A nanobody against a multi-ubiquitin domain-containing protein from Nitrososphaeria

The target sequence: MELTKVERENKVYVNDKAIVLDKNAITASELLELAGFSSLAYNIYLVLDRKRKKSKLLGENKKIKVETGMRFDATLKQT

The starting nanobody: QVQLVESGGGLVQAGGSLRLSCAASGSIFSIHFAGWYRQAPGKQRELVATIDSGGITAYADSVKGRFTISRDNAKNTVYLQMNSLKPEDTAVYYCRHSELYGLTPKFYWGQGTQVTVSS

The site ran from a helix carrying target Glu33, Leu34 and Ala35 into the loop from target Gly36 to Leu40, with a strand alongside. The binder's CDR1 covered the end of the helix, CDR2 and the framework met the loop, and CDR3 reached both helix and strand. Framework Tyr37 hydrogen-bonded to target Glu33.

Every structure and binding effect here was computed, and none was measured. Each step was compared with the reference, the best design up to that point. Residues belong to the binder unless labelled as the target's, and numbering is sequential along each chain, not by an antibody scheme.

1. We begin with histidine 32 to phenylalanine and phenylalanine 107 to isoleucine. His32 lay against target Ala35 and Gly36, hydrogen-bonding to the Ala35 backbone, while Phe107 covered target Glu33 and Leu34. With these substitutions, the predicted hold on the target tightened, and both were kept. Phe32 retained the packing without the hydrogen bond, and Ile107 touched only target Leu34. Nonpolar side chains may have suited this surface, but the contacts did not clearly explain the gain.

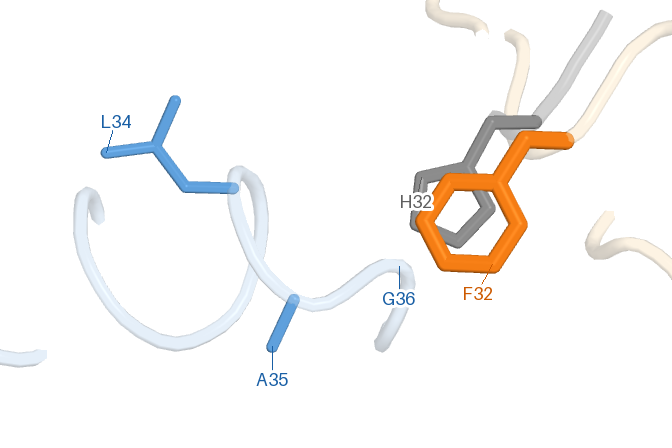
Histidine 32 to phenylalanine beside target Leu34, Ala35 and Gly36, with the old side chain gray, the new one orange and target residues blue. The close-ups each come from a single predicted structure, whose polar contacts are dashed; the text counts only contacts that most of the models share.

2. Next came serine 98 to isoleucine, at a CDR3 position without lasting target contact. Note on this substitution: predicted binding went up, and it joined the reference. Ile98 settled against target Glu33 and Leu34. Its branched hydrocarbon probably filled space beside the helix that serine had left empty.

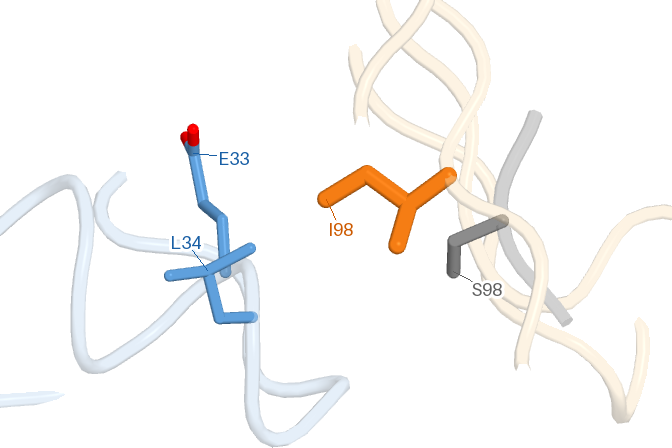
Serine 98 to isoleucine, with target Glu33 and Leu34.

3. Phenylalanine 32 to histidine restored the original residue where the phenyl ring had rested on target Ala35 and Gly36. There was reason to expect binding to be neither stronger nor weaker, so Phe32 stayed. His32 lay on target Gly36 and hydrogen-bonded to the backbone of target Leu34 and Gly36. Polar bonds apparently made up for lost packing, and either ring would serve.

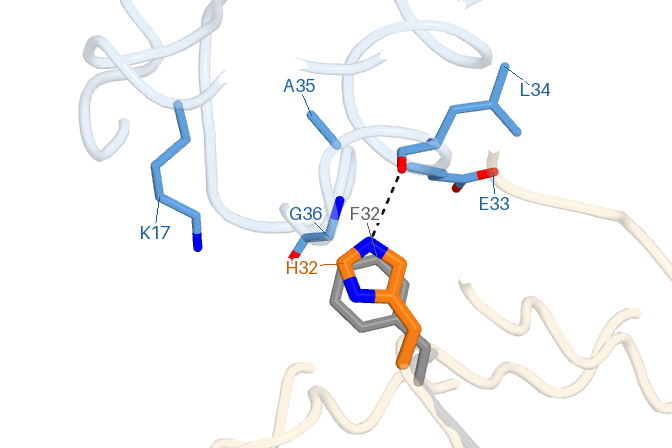
Phenylalanine 32 to histidine, near target Leu34, Ala35 and Gly36.

4. This step combined phenylalanine 32 to leucine, phenylalanine 33 to glutamate and threonine 104 to glycine. Phe32 covered target Ala35 and Gly36, Phe33 spanned target Glu33, Gly36, Phe37 and Ser38, and Thr104 grazed target Val20. With these changes, the predicted hold loosened greatly, and they were dropped. No reliable bound arrangement emerged. Removing both rings and placing a negative charge near target Glu33 were plausible causes, though no substitution was isolated.

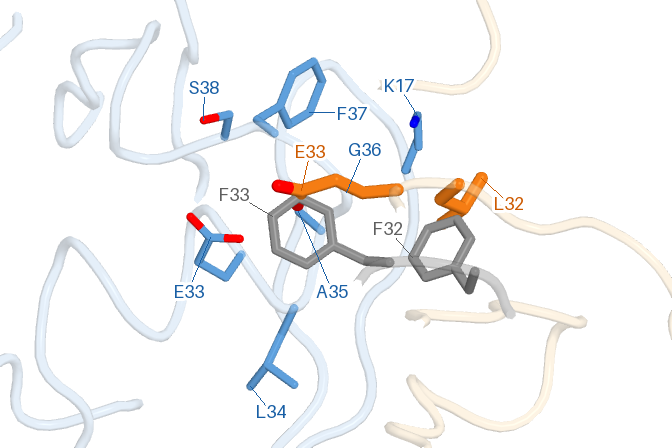
Phenylalanine 33 to glutamate and phenylalanine 32 to leucine, beside target Glu33 through Ser38.

5. Phenylalanine 29 to glutamate came with threonine 104 to arginine. Phe29 had no regular target contact, and Thr104 only brushed target Val20. Note on this pair: predicted binding rose, and both were carried forward. Glu29 remained out of contact, while Arg104 lay along target Val20 and formed a salt bridge with target Glu9. A long, positively charged side chain could plausibly serve both partners, although Glu29 may have contributed indirectly.

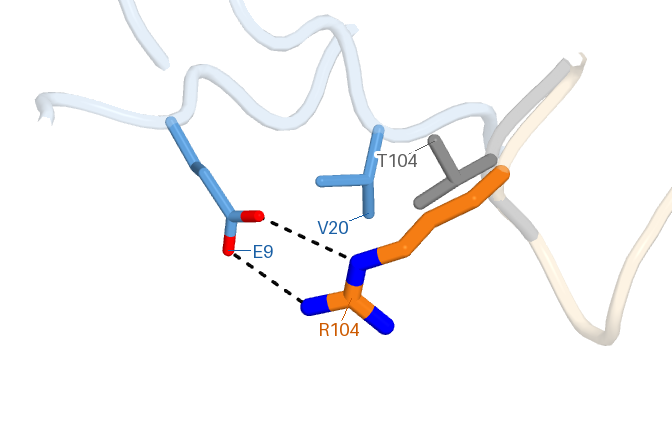
Threonine 104 to arginine, with target Glu9 and Val20.

6. Aspartate 52 to leucine altered a CDR2 residue that just reached target Gly36. There was reason to expect weaker binding, and Asp52 was retained. Leu52 met target Phe37, but Phe33 lost its packing against target Gly36. The new hydrophobic contact seemed to come at the cost of a neighbour's fit.

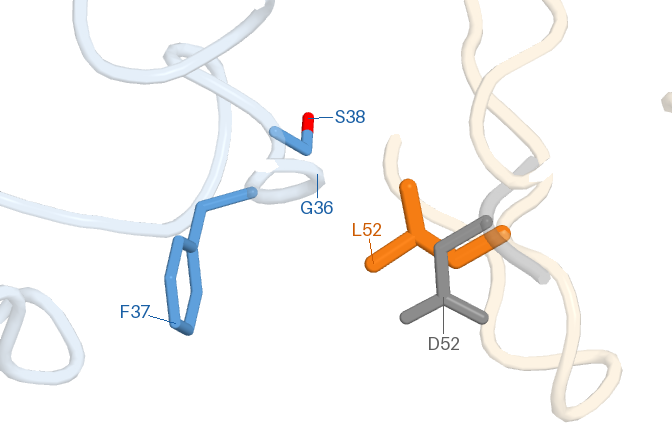
Aspartate 52 to leucine, beside target Gly36, Phe37 and Ser38.

7. Then came phenylalanine 33 to tyrosine with proline 105 to leucine. Phe33 bridged the target's helix and loop, and Pro105 sat against target Leu34. With this pair, the modelled hold loosened, and the reference stood. Both new residues kept the old partners, and Arg96 gained a salt bridge to target Glu30. However, Ile98 lost its packing with target Glu33, as did Arg104 with target Val20, suggesting that CDR3 had shifted.

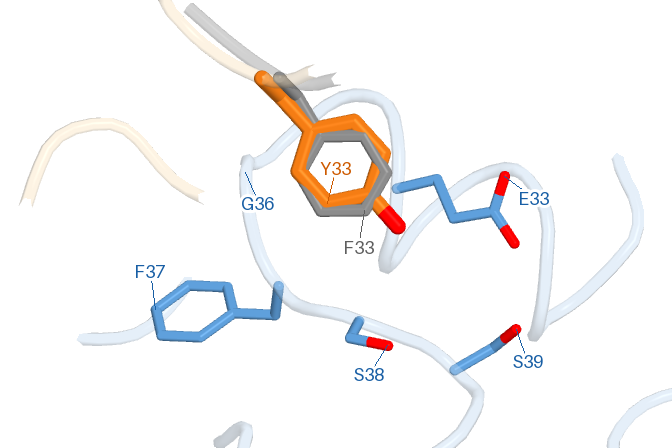
Phenylalanine 33 to tyrosine, with target Glu33 and Gly36 through Ser39.

8. Phenylalanine 32 to threonine replaced the ring over target Ala35 and Gly36. Note on this substitution: predicted binding went down, so it was discarded. Thr32 made no persistent contact. It was probably too short to cover a surface that both phenylalanine and histidine had reached.

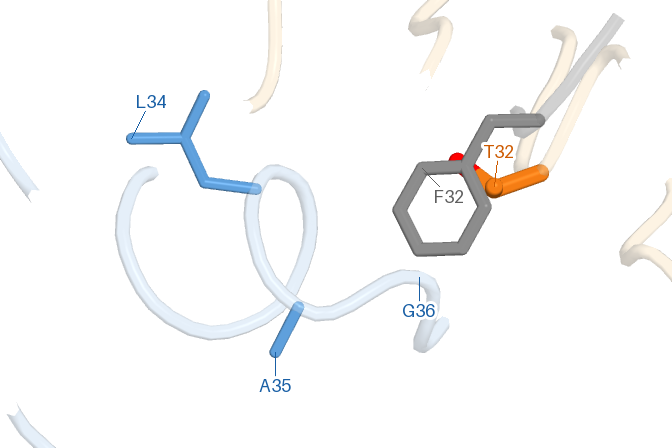
Phenylalanine 32 to threonine, near target Leu34, Ala35 and Gly36.

9. Threonine 50 to tyrosine was paired with isoleucine 98 to valine. Thr50 both touched and hydrogen-bonded to target Ser38, and Ile98 leaned on target Glu33 and Leu34. There was reason to expect much weaker binding, and neither was kept. The complex could not be modelled with confidence. Tyrosine may have crowded the target loop, while valine may have fallen short of the helix.

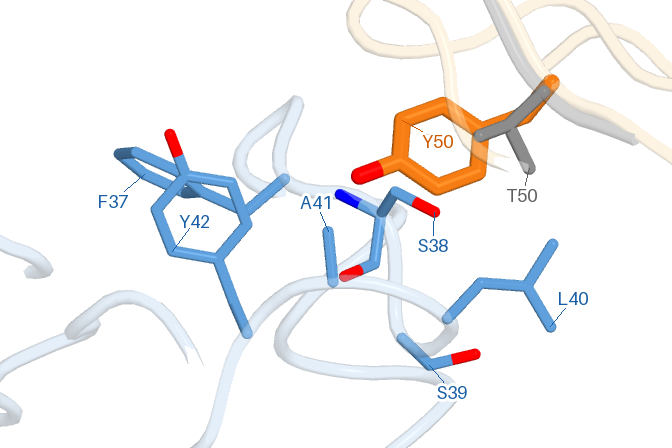
Threonine 50 to tyrosine, laid onto the earlier design's pose beside target Phe37 through Tyr42.

10. This step joined leucine 103 to proline and proline 105 to arginine. Leu103 contacted target Ala18 and Val20, with a backbone-to-backbone hydrogen bond to the latter, and Pro105 touched target Leu34. With both changes, the predicted hold was about the same, leaving the reference in place. Pro103 lost target Ala18 but kept both interactions with Val20. Arg105 lay against target Leu34 and hydrogen-bonded to its backbone, perhaps offsetting that loss.

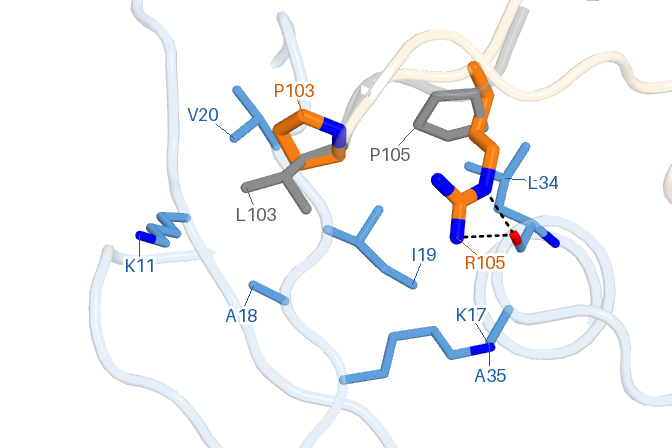
Leucine 103 to proline and proline 105 to arginine, near target Ala18, Val20 and Leu34.

11. Phenylalanine 33 to glycine came with proline 105 to leucine, changing the ring across the target's helix and loop and the contact with target Leu34. Note on this pair: predicted binding fell steeply, and it was set aside. No dependable binding position was found. Since Leu105 had fared less badly alongside Tyr33, losing the ring probably deepened the fall.

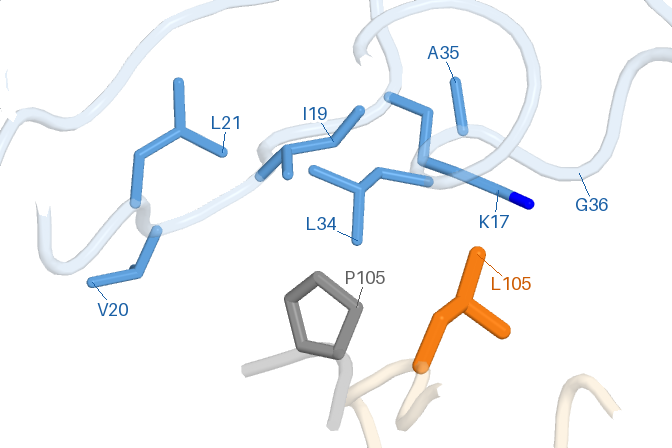
Proline 105 to leucine, near target Ile19, Val20, Leu21 and Leu34.

12. Next were isoleucine 98 to leucine and leucine 103 to phenylalanine. Ile98 met target Glu33 and Leu34, and Leu103 met target Ala18 and Val20. There was reason to expect far weaker binding, and both were dropped. Leu98 lost target Glu33, while Phe103 kept the backbone bond and extended its reach to target Lys11 and Ile19. The contacts hardly explained so large a decline, though either new shape might have strained CDR3.

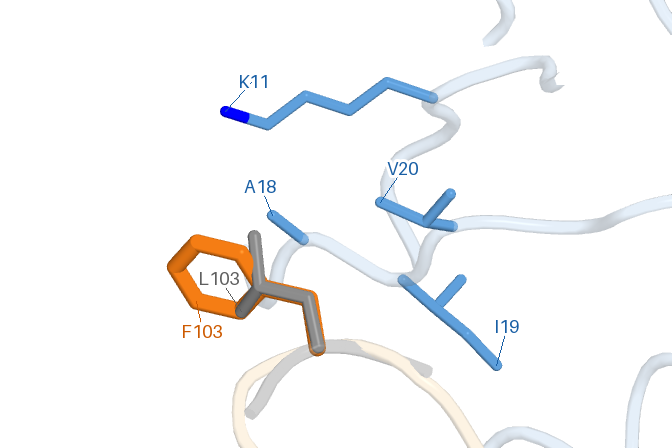
Leucine 103 to phenylalanine, with target Lys11, Ala18, Ile19 and Val20.

13. Phenylalanine 33 to tyrosine was now tried alone, on the ring covering target Glu33, Gly36, Phe37 and Ser38. With this substitution, the predicted hold was essentially unchanged, and Phe33 remained. Tyr33 preserved that packing and added a hydrogen bond to target Glu33, which perhaps only repaid the cost of taking its hydroxyl out of water. This pointed to Leu105, alone or in combination, as the problem in step 7.

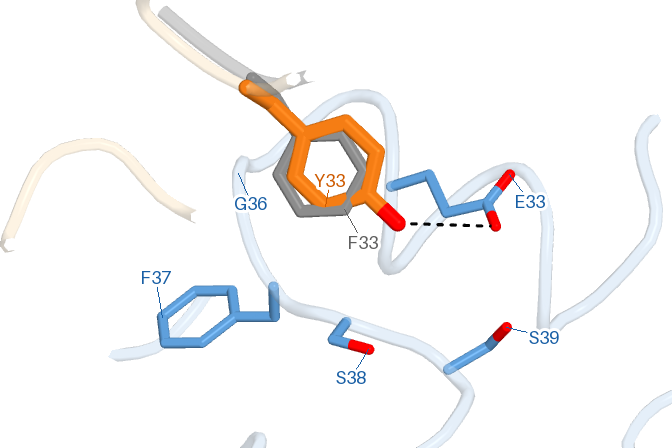
Phenylalanine 33 to tyrosine, beside target Glu33, Gly36, Phe37 and Ser38.

14. Threonine 50 to tryptophan, aspartate 52 to threonine and isoleucine 98 to tyrosine came together. The old residues had, respectively, bonded to target Ser38, skimmed target Gly36 and rested on target Glu33 and Leu34. Note on this set: predicted binding dropped sharply, and none was adopted. The binder's placement became uncertain. Large rings may have overfilled spaces suited to threonine and isoleucine, but the blame could not be divided.

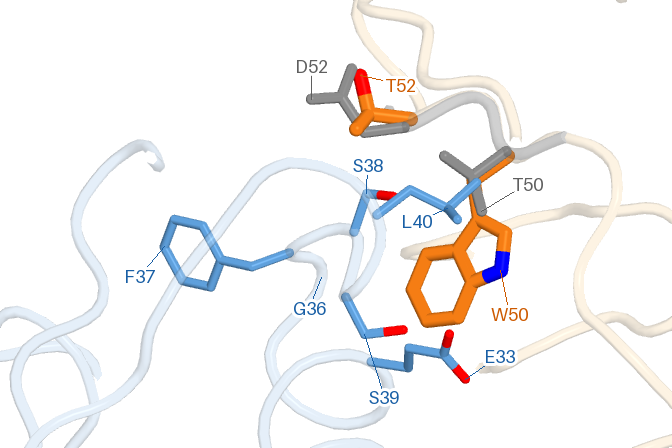
Threonine 50 to tryptophan and aspartate 52 to threonine, laid onto the earlier design's pose near target Gly36 through Leu40.

15. Phenylalanine 32 to valine was combined with arginine 104 to serine. Phe32 covered target Ala35 and Gly36, while Arg104 engaged target Glu9 and Val20. There was reason to expect much weaker binding, so the reference stayed. Val32 scarcely reached target Gly36, Ser104 only grazed target Val20, and the salt bridge was gone. Both replacements seemed too short.

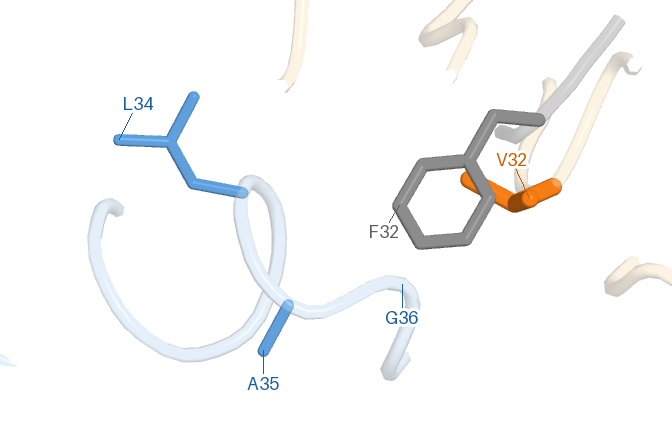
Phenylalanine 32 to valine, with target Leu34, Ala35 and Gly36.

16. Threonine 50 to serine and proline 105 to serine altered the residues lying against target Ser38 and Leu34, respectively. With this pair, the predicted hold loosened greatly, and it was abandoned. Ser50 kept the hydrogen bond to target Ser38, and Ser105 made one to the backbone of target Leu34, but both lost their packing. Hydrogen bonds alone apparently could not replace that close fit.

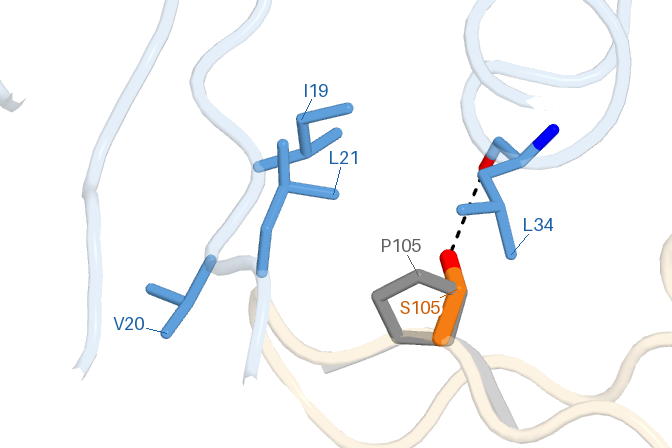
Proline 105 to serine, near target Ile19, Val20, Leu21 and Leu34.

17. Phenylalanine 33 to threonine came with proline 105 to tyrosine. Phe33 stretched from target Glu33 to Ser38, and Pro105 touched target Leu34. Note on these substitutions: predicted binding went far down, and neither was retained. Tyr105 met target Ile19, Leu21 and Leu34 and hydrogen-bonded to target Asp22. Yet Thr33 merely brushed target Glu33 and Gly36, and Tyr37 lost its bond to target Glu33. Losses at the centre probably outweighed the new contacts.

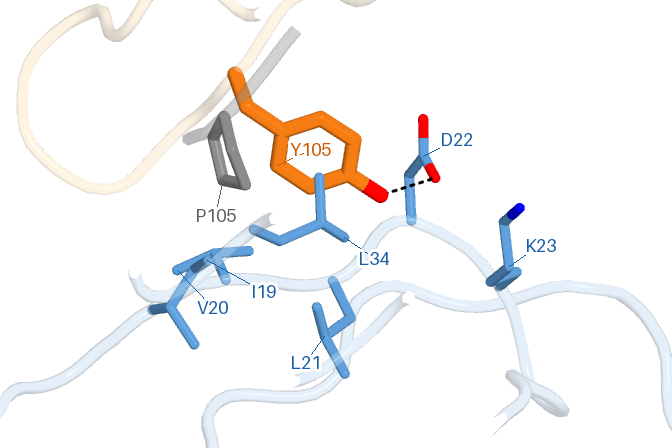
Proline 105 to tyrosine, with target Ile19, Leu21, Asp22 and Leu34.

18. Arginine 96 to tyrosine replaced a residue that formed a salt bridge with target Glu33. There was reason to expect binding of about the same strength, and Arg96 stayed. Tyr96 hydrogen-bonded to target Glu33, while Tyr37 lost its own bond there and Ile107 lost its packing with target Leu34. A neutral donor apparently could stand in for the charge.

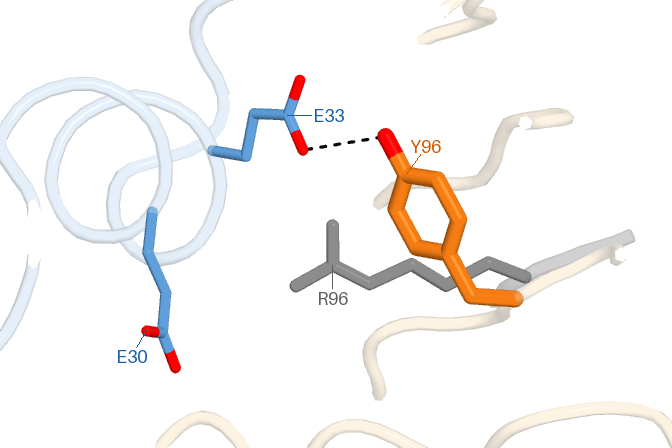
Arginine 96 to tyrosine, with target Glu30 and Glu33.

19. This step combined glycine 54 to leucine, glutamate 99 to tyrosine and isoleucine 107 to alanine. Of the old residues, only Ile107 had steady contact, with target Leu34. With these substitutions, the predicted hold tightened, and all were kept. Leu54 and Tyr99 made no lasting contact, and Ala107 hardly reached target Leu34. However, Ser53 now nestled against target Gly36 and hydrogen-bonded to its backbone, including through its own main chain. CDR2 may have been reshaped, though no single substitution could be credited.

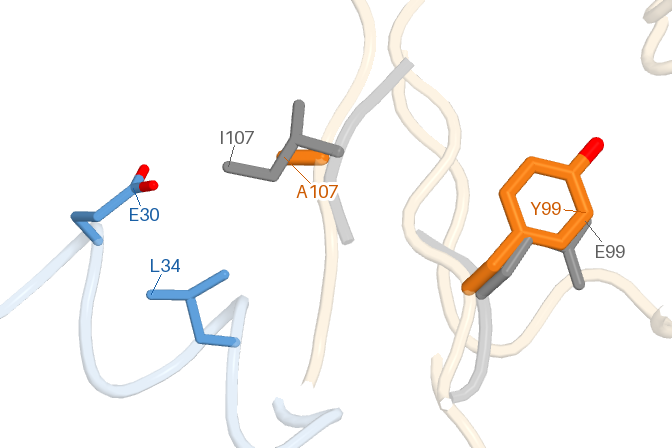
Isoleucine 107 to alanine and glutamate 99 to tyrosine, with target Glu30 and Leu34.

The design from step 19 was the best overall: QVQLVESGGGLVQAGGSLRLSCAASGSIESIFFAGWYRQAPGKQRELVATIDSLGITAYADSVKGRFTISRDNAKNTVYLQMNSLKPEDTAVYYCRHIYLYGLRPKAYWGQGTQVTVSS

It carried Glu29, Phe32, Leu54, Ile98, Tyr99, Arg104 and Ala107, and was predicted to bind far better than the start. Its confidently modelled interface also included salt bridges from Arg96 to target Glu30 and from Lys106 to target Asp22.

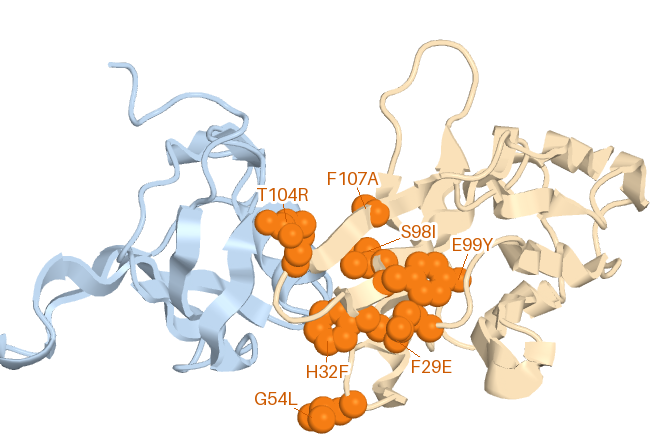
The whole final complex, with the target pale blue, the binder pale orange and side chains that differ from the start as orange spheres.

So what did this target want? The predictions favored rings over the end of its helix: phenylalanine or histidine at binder position 32, and phenylalanine or tyrosine at 33. They favored isoleucine at 98 against target Glu33 and Leu34, the only gain traced to a single substitution. Along the target loop, the preferred arrangement had Thr50 at target Ser38, Ser53 at target Gly36, and Leu47 and Ala58 against target Leu40.

Around these, the predictions favored arginine or lysine facing the target's acidic residues at positions 96, 104 and 106, although tyrosine also served at 96 and position 106 was never varied. Tyr37 supplied another bond to target Glu33. Leu103 held the strand at target Val20 and Pro105 rested on target Leu34, with proline and arginine tolerated there as a pair.

The predictions argued against threonine at 32 and leucine at 52. With less certainty, because these came in combinations, they also disfavored losing the ring at 33, replacing Thr50 or Ile98, shortening Arg104, and putting leucine, serine or tyrosine at 105. Added contacts tended not to help predicted binding when existing packing was lost to make them.